# Fitting a nanobody to a PqqD family chaperone

A phenylalanine stands out on one helix of the target, a PqqD family peptide modification chaperone from Halomonas. Around it lie other helical residues, both hydrophobic and polar, and nearby run strands bearing tyrosines and a methionine. The binder is a nanobody of 116 residues.

Target sequence: MQKQLDISCCVQRAVSPLSSQVGDDLVLLSVERGMYYGVPVVGRRIWELMDKQVAISAICDQLMREFTVDRDTCENQVLDFIGQLEEEKLVKLVVSI

Starting nanobody: EVQLVESGGGLVQAGGSLRLSCAASGSISSDNAMGWYRQAPGKQRVVVASIRSGGSSEYSNSVKGRFTISRDNAKNTVYLQMNSLKPEDTAVYYCWLRKTPFLYYWGQGTQVTVSS

Predicted starting complex, target first:
């Protein structure tokens, strides 16, 4: 059984999707799956923070410095978003330190 | 593992009609939004219409009164009825799905060509 995603997990964005900015949105293309993905402003910021390996808790810490959001909401929405990205093979789970 | 399959595009004369369909499969939440955007050659993508799982819909000004969006929640399928088509409607039409505020999904698109 795969480990459940939680804030202690470390993640890094996959290198395979192509990306470009369209307006305020980041657009990703998965050539492997033949799917396009739109990532609005907050999700784009999360994507940028995963350029290198990072703990999900650290992503939440940084988002709370930049946006007005309570911790529980931030953690739940970031985990849900990253889980969707992982299902689409757009991010990798790495061994946490 | 979300998949979107668009269909119904093609070539049609000005003044004609087409009906686009988009079936979504995979991990689809019951609370979602679906819709369409289009991209004409050499132009940026623009939103055409959207519809929430609760049934509320929105349209761009350029298609109001001519296009109707609808959905079948049991099949996770969205439809775009396009009437009174104009050459300016020629574009690739992309279905999109949004399960959360941070991520949209969309497919490969279907070509609509309106000849004069």
């Amino acid at each position: 059984m795969q480990k459940q995603l939680d804030i202690s997990c470390c993640v890094q964005r996959a290198v395979s999707p192509l990306s470009s900015q369209v307006g305020d949105d980041l657009v990703l293309l998965s050539v492997e799956r033949g799917m396009y993905y739109g990532v609005p402003v907050v999700g784009r910021r999360i994507w940028e923070l995963m350029d290198k390996q990072v703990a999900i808790s650290a992503i939440c810490d940084q988002l709370m410095r930049e946006f007005t959001v309570d911790r529980d909401t931030c953690e739940n929405q970031v985990l849900d978003f990253i889980g969707q990205l992982e299902e689409e093979k757009l991010v990798k789970l790495v061994v946490s330190i | 593992e979300v998949q979107l399959v668009e269909s119904g595009g093609g070539l049609v004369q000005a003044g004609g009609s087409l009906r686009l369909s988009c079936a979504a499969s995979g991990s689809i939440s019951s609370d979602n939004a679906m819709g369409w955007y289009r991209q004409a050659p050499g132009k940026q993508r623009v939103v055409v219409a959207s519809i929430r799982s609760g049934g509320s819909s929105e349209y761009s000004n350029s298609v109001k009164g001519r296009f109707t969006i609808s959905r079948d929640n049991a099949k996770n399928t969205v439809y775009l009825q396009m009437n009174s088509l104009k050459p300016e409607d020629t574009a690739v039409y992309y279905c999109w799905l949004r399960k959360t505020p941070f991520l949209y999904y969309w497919g490969q698109g279907t070509q609509v060509t309106v000849s004069s």

All the structures and binding outcomes here come from computation, and none has been measured. Numbering runs sequentially along each chain, without an antibody scheme. Each candidate makes one swap in the template, the best design so far.

## Y104N

The starting nanobody has no reliable pose, so its Y104, in the CDR3 loop, has no known partners. What happens when this aromatic residue becomes a small, polar asparagine?

Prediction: Binding is expected to stay about level. The pose remains uncertain, and the template is unchanged.

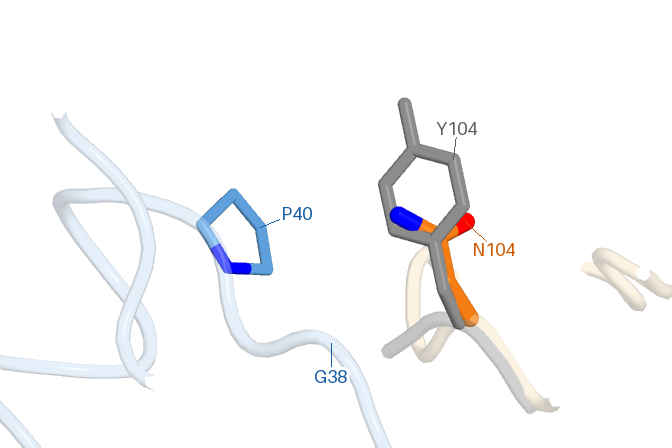
Y104N near target G38 and P40, with the old side chain gray, the new one orange and target residues blue. Throughout, dashed lines are the polar contacts of just the one model drawn; only those that persist from model to model count as bonds in the text.

## T100Y

The contacts of T100, also in CDR3, are likewise unknown. Does a large tyrosine serve better than a small threonine?

Prediction: The candidate underperforms in silico and is dropped. With neither version confidently placed, contacts cannot explain why.

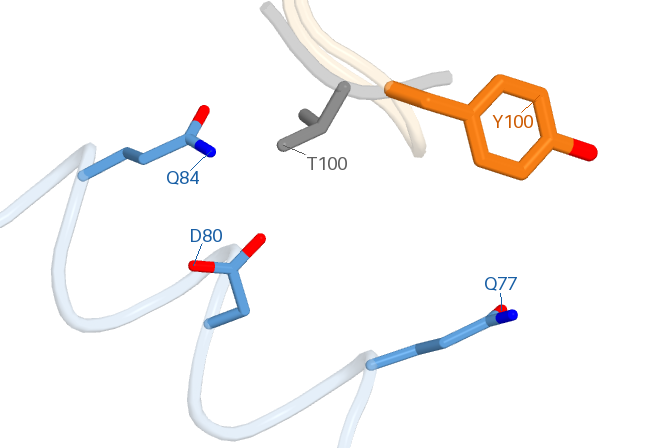
T100Y beside target Q77, D80 and Q84.

## F102Y

CDR3 residue F102 has no established partners either. What does adding a hydroxyl to its ring do?

Prediction: The candidate scores about the same as the template, which stays. The extra polar group brings no dependable pose.

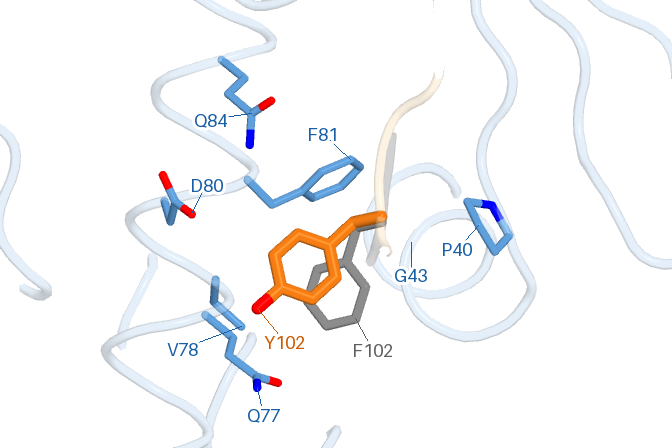
F102Y with target residues including P40, Q77 and F81.

## L103K

Next along the unplaced loop is L103. How does a positively charged lysine compare with this hydrophobic residue?

Prediction: The swap is predicted to weaken binding and is discarded. Losing a hydrophobic side chain may be the cost, but there is no trustworthy pose to check.

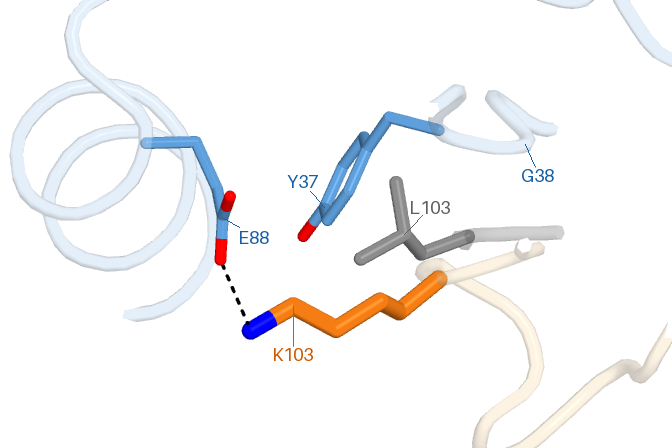
L103K near target Y37, G38 and E88, with the old binder laid onto the new pose.

## F102L

F102 still has no defined contacts. What if it stays hydrophobic but trades its ring for leucine's smaller, branched chain?

Prediction: F102L is expected to enhance affinity and enters the template. A confident pose appears, with L102 against V42, Q77 and F81 on the target's helices. Leucine probably fits this largely nonpolar patch more easily than either aromatic ring.

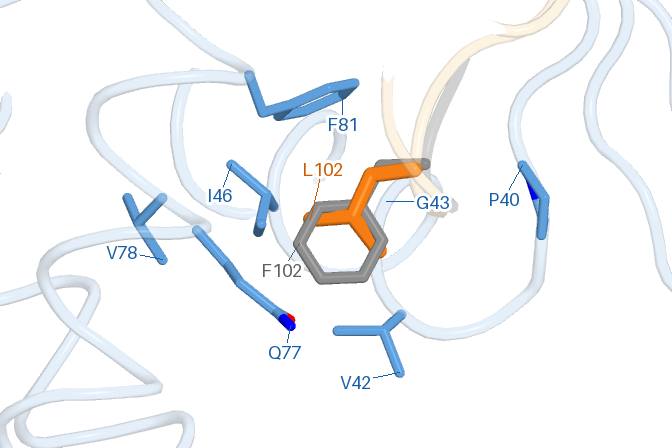
F102L among target residues including V42, Q77 and F81.

## Y105M

The binder's Y105, in CDR3, rests on target strand residues M35 and Y37 and on helical E88. How does a flexible methionine fare there?

Prediction: It outperforms the template in silico and is carried forward. M105 keeps the same partners, perhaps conforming to them better than a rigid ring.

Contacts also shift elsewhere. The binder's K99 takes over from T100 in hydrogen bonding to target Q84 and now lies against target E88. Binder E1 meets target K89, while Y104 loses its packing on target G38 and P40.

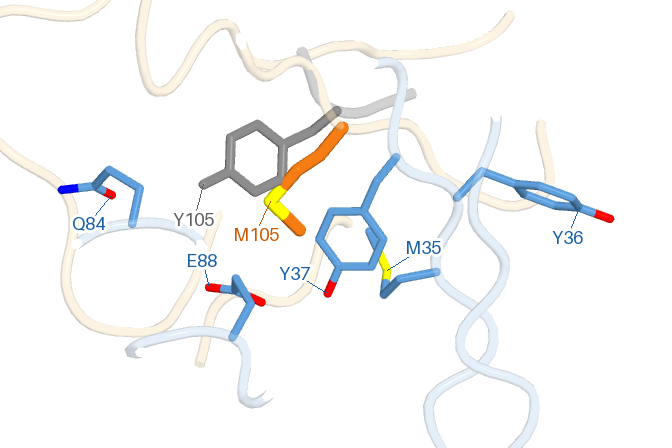
Y105M beside target M35, Y37 and E88.

## L103A

The binder's L103 nestles among target Y37, F81, Q84 and L85, between strand and helix. What follows from trimming it to alanine?

Prediction: The candidate scores far below the template and is rejected. The pose is no longer reliable, suggesting that a lone methyl group leaves an important hydrophobic space unfilled.

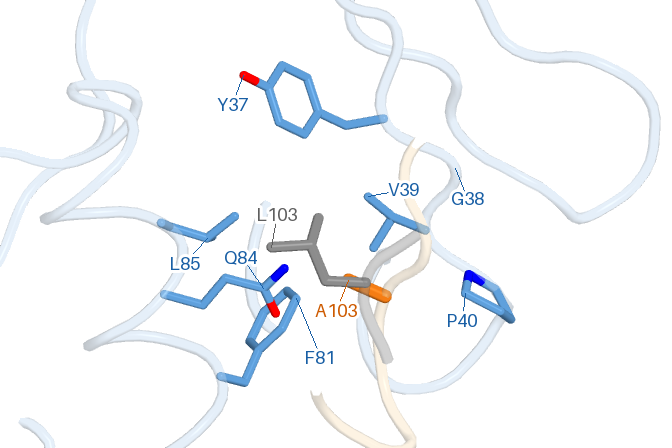
L103A amid target Y37, F81, Q84 and L85.

## K99R

In CDR3, K99 hydrogen bonds to target Q84, lies against Q84 and E88, and forms salt bridges with E87 and E88. What changes if arginine carries the positive charge?

Prediction: Expected affinity hardly moves, so the template keeps lysine. R99 holds on to Q84 and E87 but loses E88. Elsewhere, binder Y104 gains contacts with target D25, G38 and P40, while binder E1 and S27 lose polar links. These changes may offset one another.

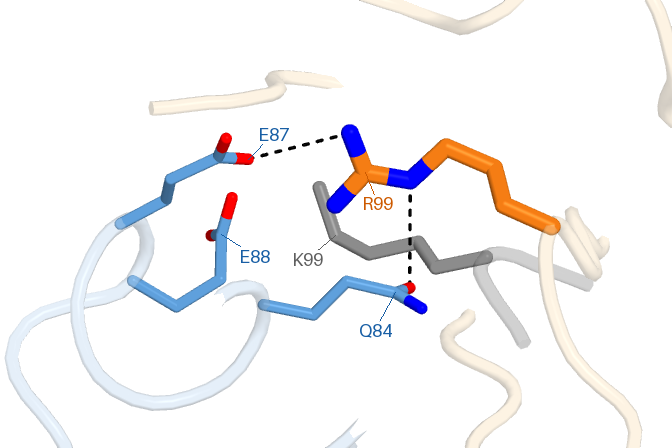
K99R facing target Q84, E87 and E88.

## Y104F

The binder's Y104 makes a backbone-to-backbone hydrogen bond with G38 on a target strand. Does removing the tyrosine hydroxyl matter?

Prediction: The two versions perform alike in silico, and the template stands. F104 keeps the backbone bond, so the hydroxyl seems to contribute little. Binder Q3 gains a hydrogen bond to target R33, and binder S27 loses one to target E87.

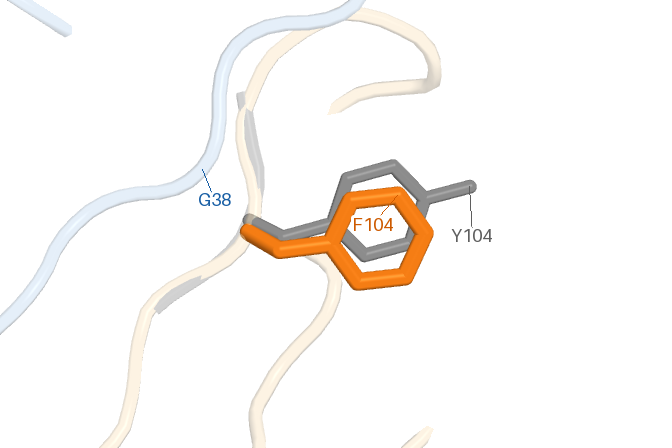
Y104F next to target G38.

## L103D

L103 sits against the target's Y37, F81, Q84 and L85. How does aspartate, similar in shape but negatively charged, do in its place?

Prediction: It is expected to reduce affinity sharply and is not kept. No confident pose survives. Burying a carboxylate among mostly nonpolar groups would strip away its water with little compensation, a likely reason for the drop.

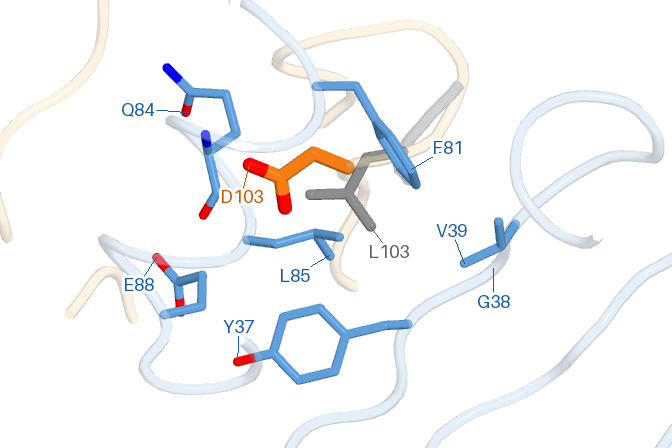
L103D near target Y37, F81 and L85, with the variant laid onto the earlier design's pose.

## S27V

Over in CDR1, the binder's S27 hydrogen bonds to target E87. What is the effect of valine, whose side chain cannot make that bond?

Prediction: Modelled binding is essentially unchanged, and serine stays. The valine only grazes E87, which suggests that the hydrogen bond is worth little.

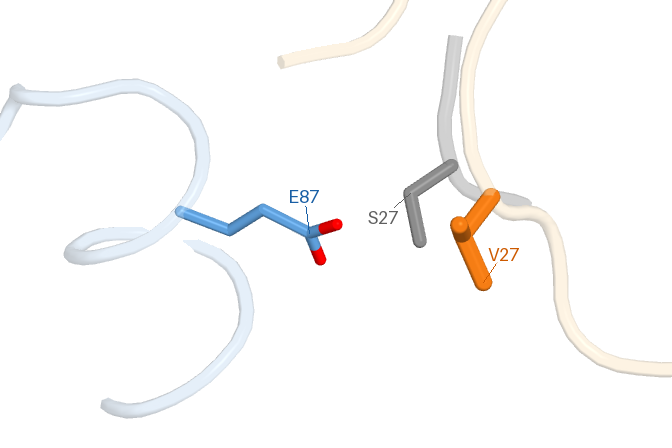
S27V beside target E87.

## Y104I

Y104 pairs with target G38 through its backbone. What happens when isoleucine replaces the ring altogether?

Prediction: The swap is predicted to strengthen binding and joins the template. I104 keeps the G38 bond, while binder Q108 gains contact with target G34 and binder S27 loses its bond to target E87.

The contacts at 104 do not explain the gain. One possibility is that isoleucine, branched at its beta carbon, favors the extended backbone needed for strand pairing more than the other residues tried here.

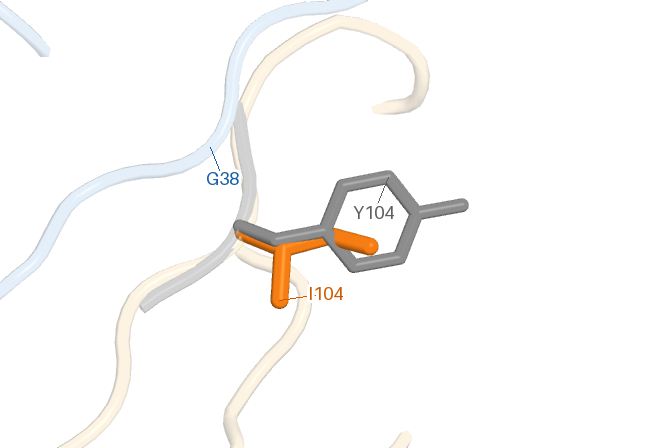
Y104I next to target G38.

## L103V

The binder's L103 touches target Y37, F81, Q84 and L85. How does valine, also hydrophobic but one carbon shorter, compare?

Prediction: It underperforms by a wide margin in silico, so leucine remains. V103 still meets F81 and L85 but loses Y37 and Q84. The pocket apparently requires enough reach to span strand and helix, as well as nonpolar character.

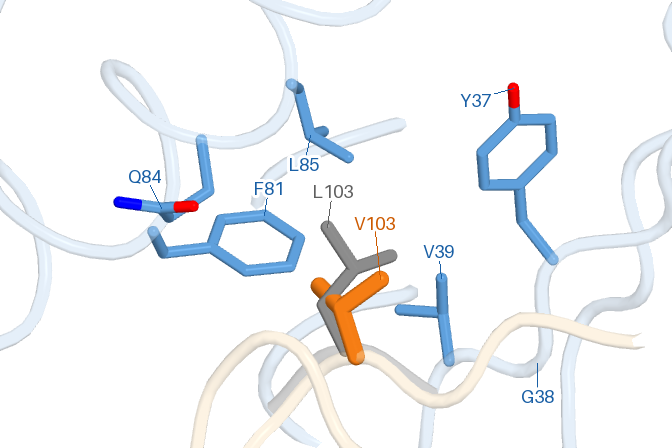
L103V amid target Y37, F81, Q84 and L85.

## M105I

The binder's M105 lies on target M35, Y37 and E88. Does a branched isoleucine suit this surface as well as a linear chain?

Prediction: The candidate scores below the template and is set aside. Its partners are the same, so they do not account for the loss. Methionine's flexibility may allow a closer fit than either isoleucine or tyrosine achieves.

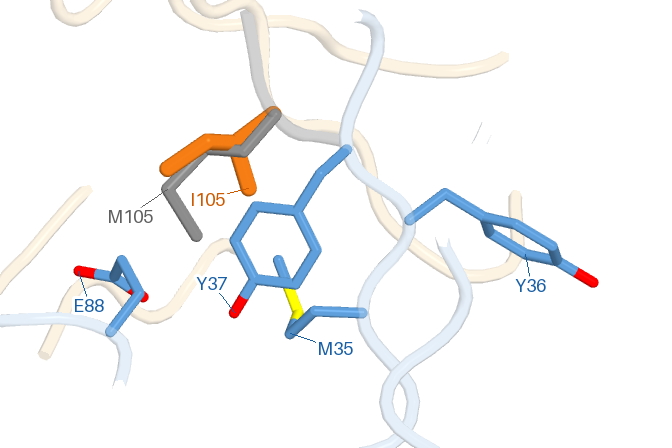
M105I beside target M35, Y37 and E88.

## S27V, with I104 present

In the current template, the binder's S27 only brushes target E87. What does valine do in this setting?

Prediction: Affinity is again expected to hold level, and the swap is not adopted. The valine makes no lasting contact with the target, consistent with a peripheral position.

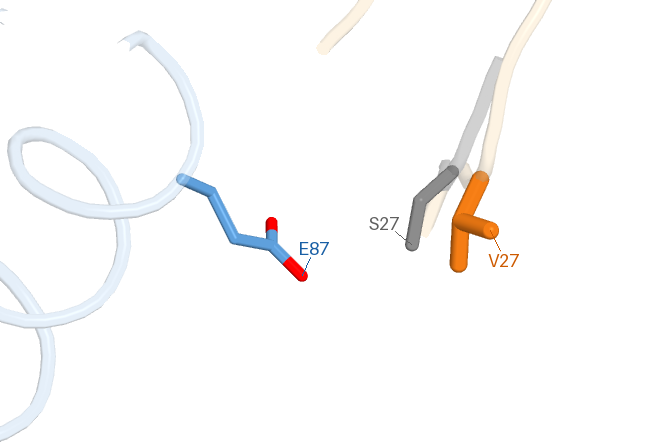
S27V near target E87.

## K99Y

The binder's K99 now hydrogen bonds to target Q84, leans on Q84 and E88, and has a salt bridge with E88. What comes of an uncharged tyrosine?

Prediction: The candidate roughly ties in silico, leaving the template as it is. Y99 keeps both kinds of contact with Q84 and gives up E88. Binder T100 gains a hydrogen bond to target Q84, and M105 loses touch with target M35. The positive charge appears dispensable.

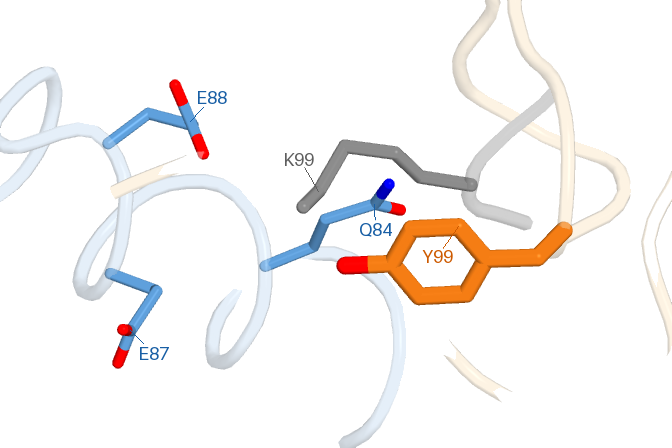
K99Y facing target Q84, E87 and E88.

## L103R

L103 occupies the space bounded by target Y37, F81, Q84 and L85. How does arginine, with a long chain and a charged tip, behave there?

Prediction: It is predicted to weaken binding greatly and is rejected. The pose becomes uncertain, probably because the group is too large and polar for the pocket. Every replacement tried at 103 falls short of leucine.

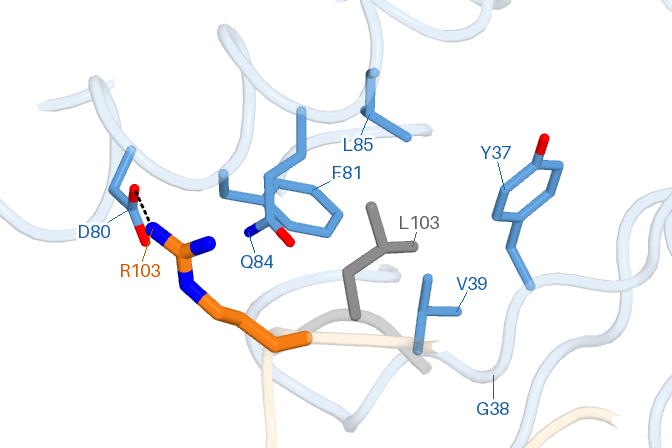
L103R with target residues including Y37, F81, Q84 and L85.

## L102T

The binder's L102 rests against target V42 and F81. What does a smaller, partly polar threonine do?

Prediction: L102T is expected to reduce affinity and is left out. T102 touches target P40 and F81 but loses V42, and the neighboring L103 also loses F81. Threonine seems too small and polar for the patch, while the aromatic rings may be too bulky.

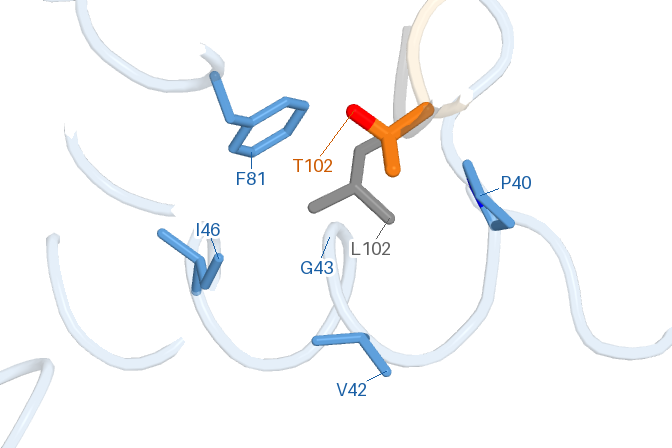
L102T among target P40, V42 and F81.

## K99A

K99 engages target Q84 through packing and a hydrogen bond, and E88 through packing and a salt bridge. What happens when it is cut back to alanine?

Prediction: The candidate scores above the template and replaces it. A99 simply rests on Q84. Binder P101 gains contact with target Q77, while binder Q3 loses a hydrogen bond to the backbone of target R33.

Since lysine, arginine and tyrosine perform alike, their shared bulk may be the limitation. A small residue could let CDR3 settle against the helix.

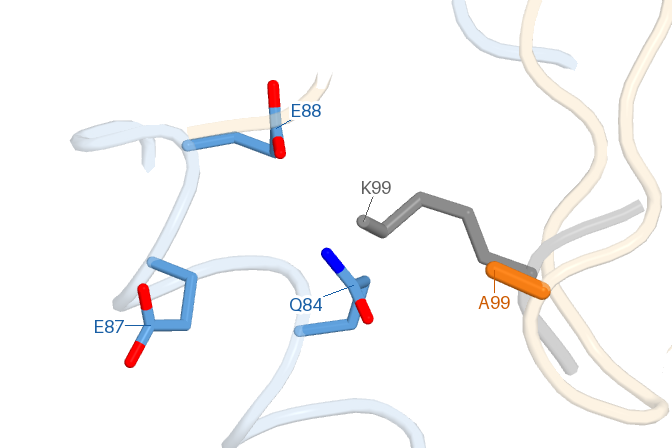
K99A facing target Q84, E87 and E88.

## The resulting design

The best design overall carries K99A+F102L+Y104I+Y105M. It far outperforms the starting nanobody in silico and has a confidently modelled interface.

Final nanobody: EVQLVESGGGLVQAGGSLRLSCAASGSISSDNAMGWYRQAPGKQRVVVASIRSGGSSEYSNSVKGRFTISRDNAKNTVYLQMNSLKPEDTAVYYCWLRATPLLIMWGQGTQVTVSS

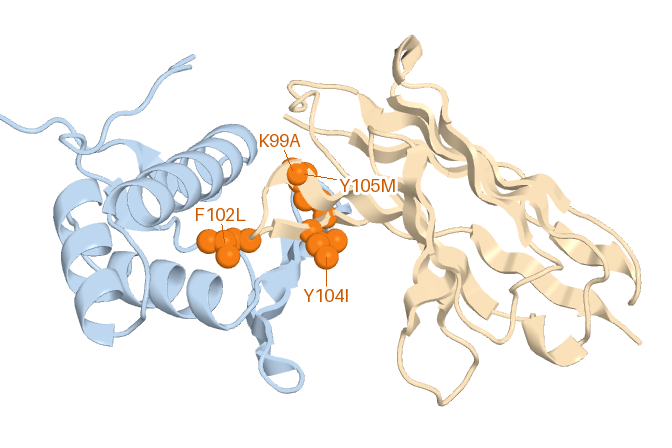
The whole final complex, with the target pale blue, the binder pale orange and side chains that differ from the start as orange spheres.

## What this target wants

The predictions favor a hydrophobic CDR3 that bridges the target's helices and strands. The most demanding binder position is 103, where leucine fits among target Y37, F81, Q84 and L85. Leucine is also preferred at 102, against target V42 and F81, and flexible methionine at 105, over target M35, Y37 and E88.

Backbone pairing extends this core, with binder I104 bonded to target G38 and framework W106 to target Y36. W106 also packs on target V27, Y36, Y37 and G38, although no swap tests its importance. At binder position 99, the predictions favor a small alanine over longer residues that make polar bonds to the target's helix.

They argue against charged or shorter side chains at 103, aromatic rings or threonine at 102, and tyrosine or isoleucine at 105. Bonds to target E87 and E88 from binder positions 27 and 99 appear to add little to predicted affinity compared with well-fitted nonpolar packing.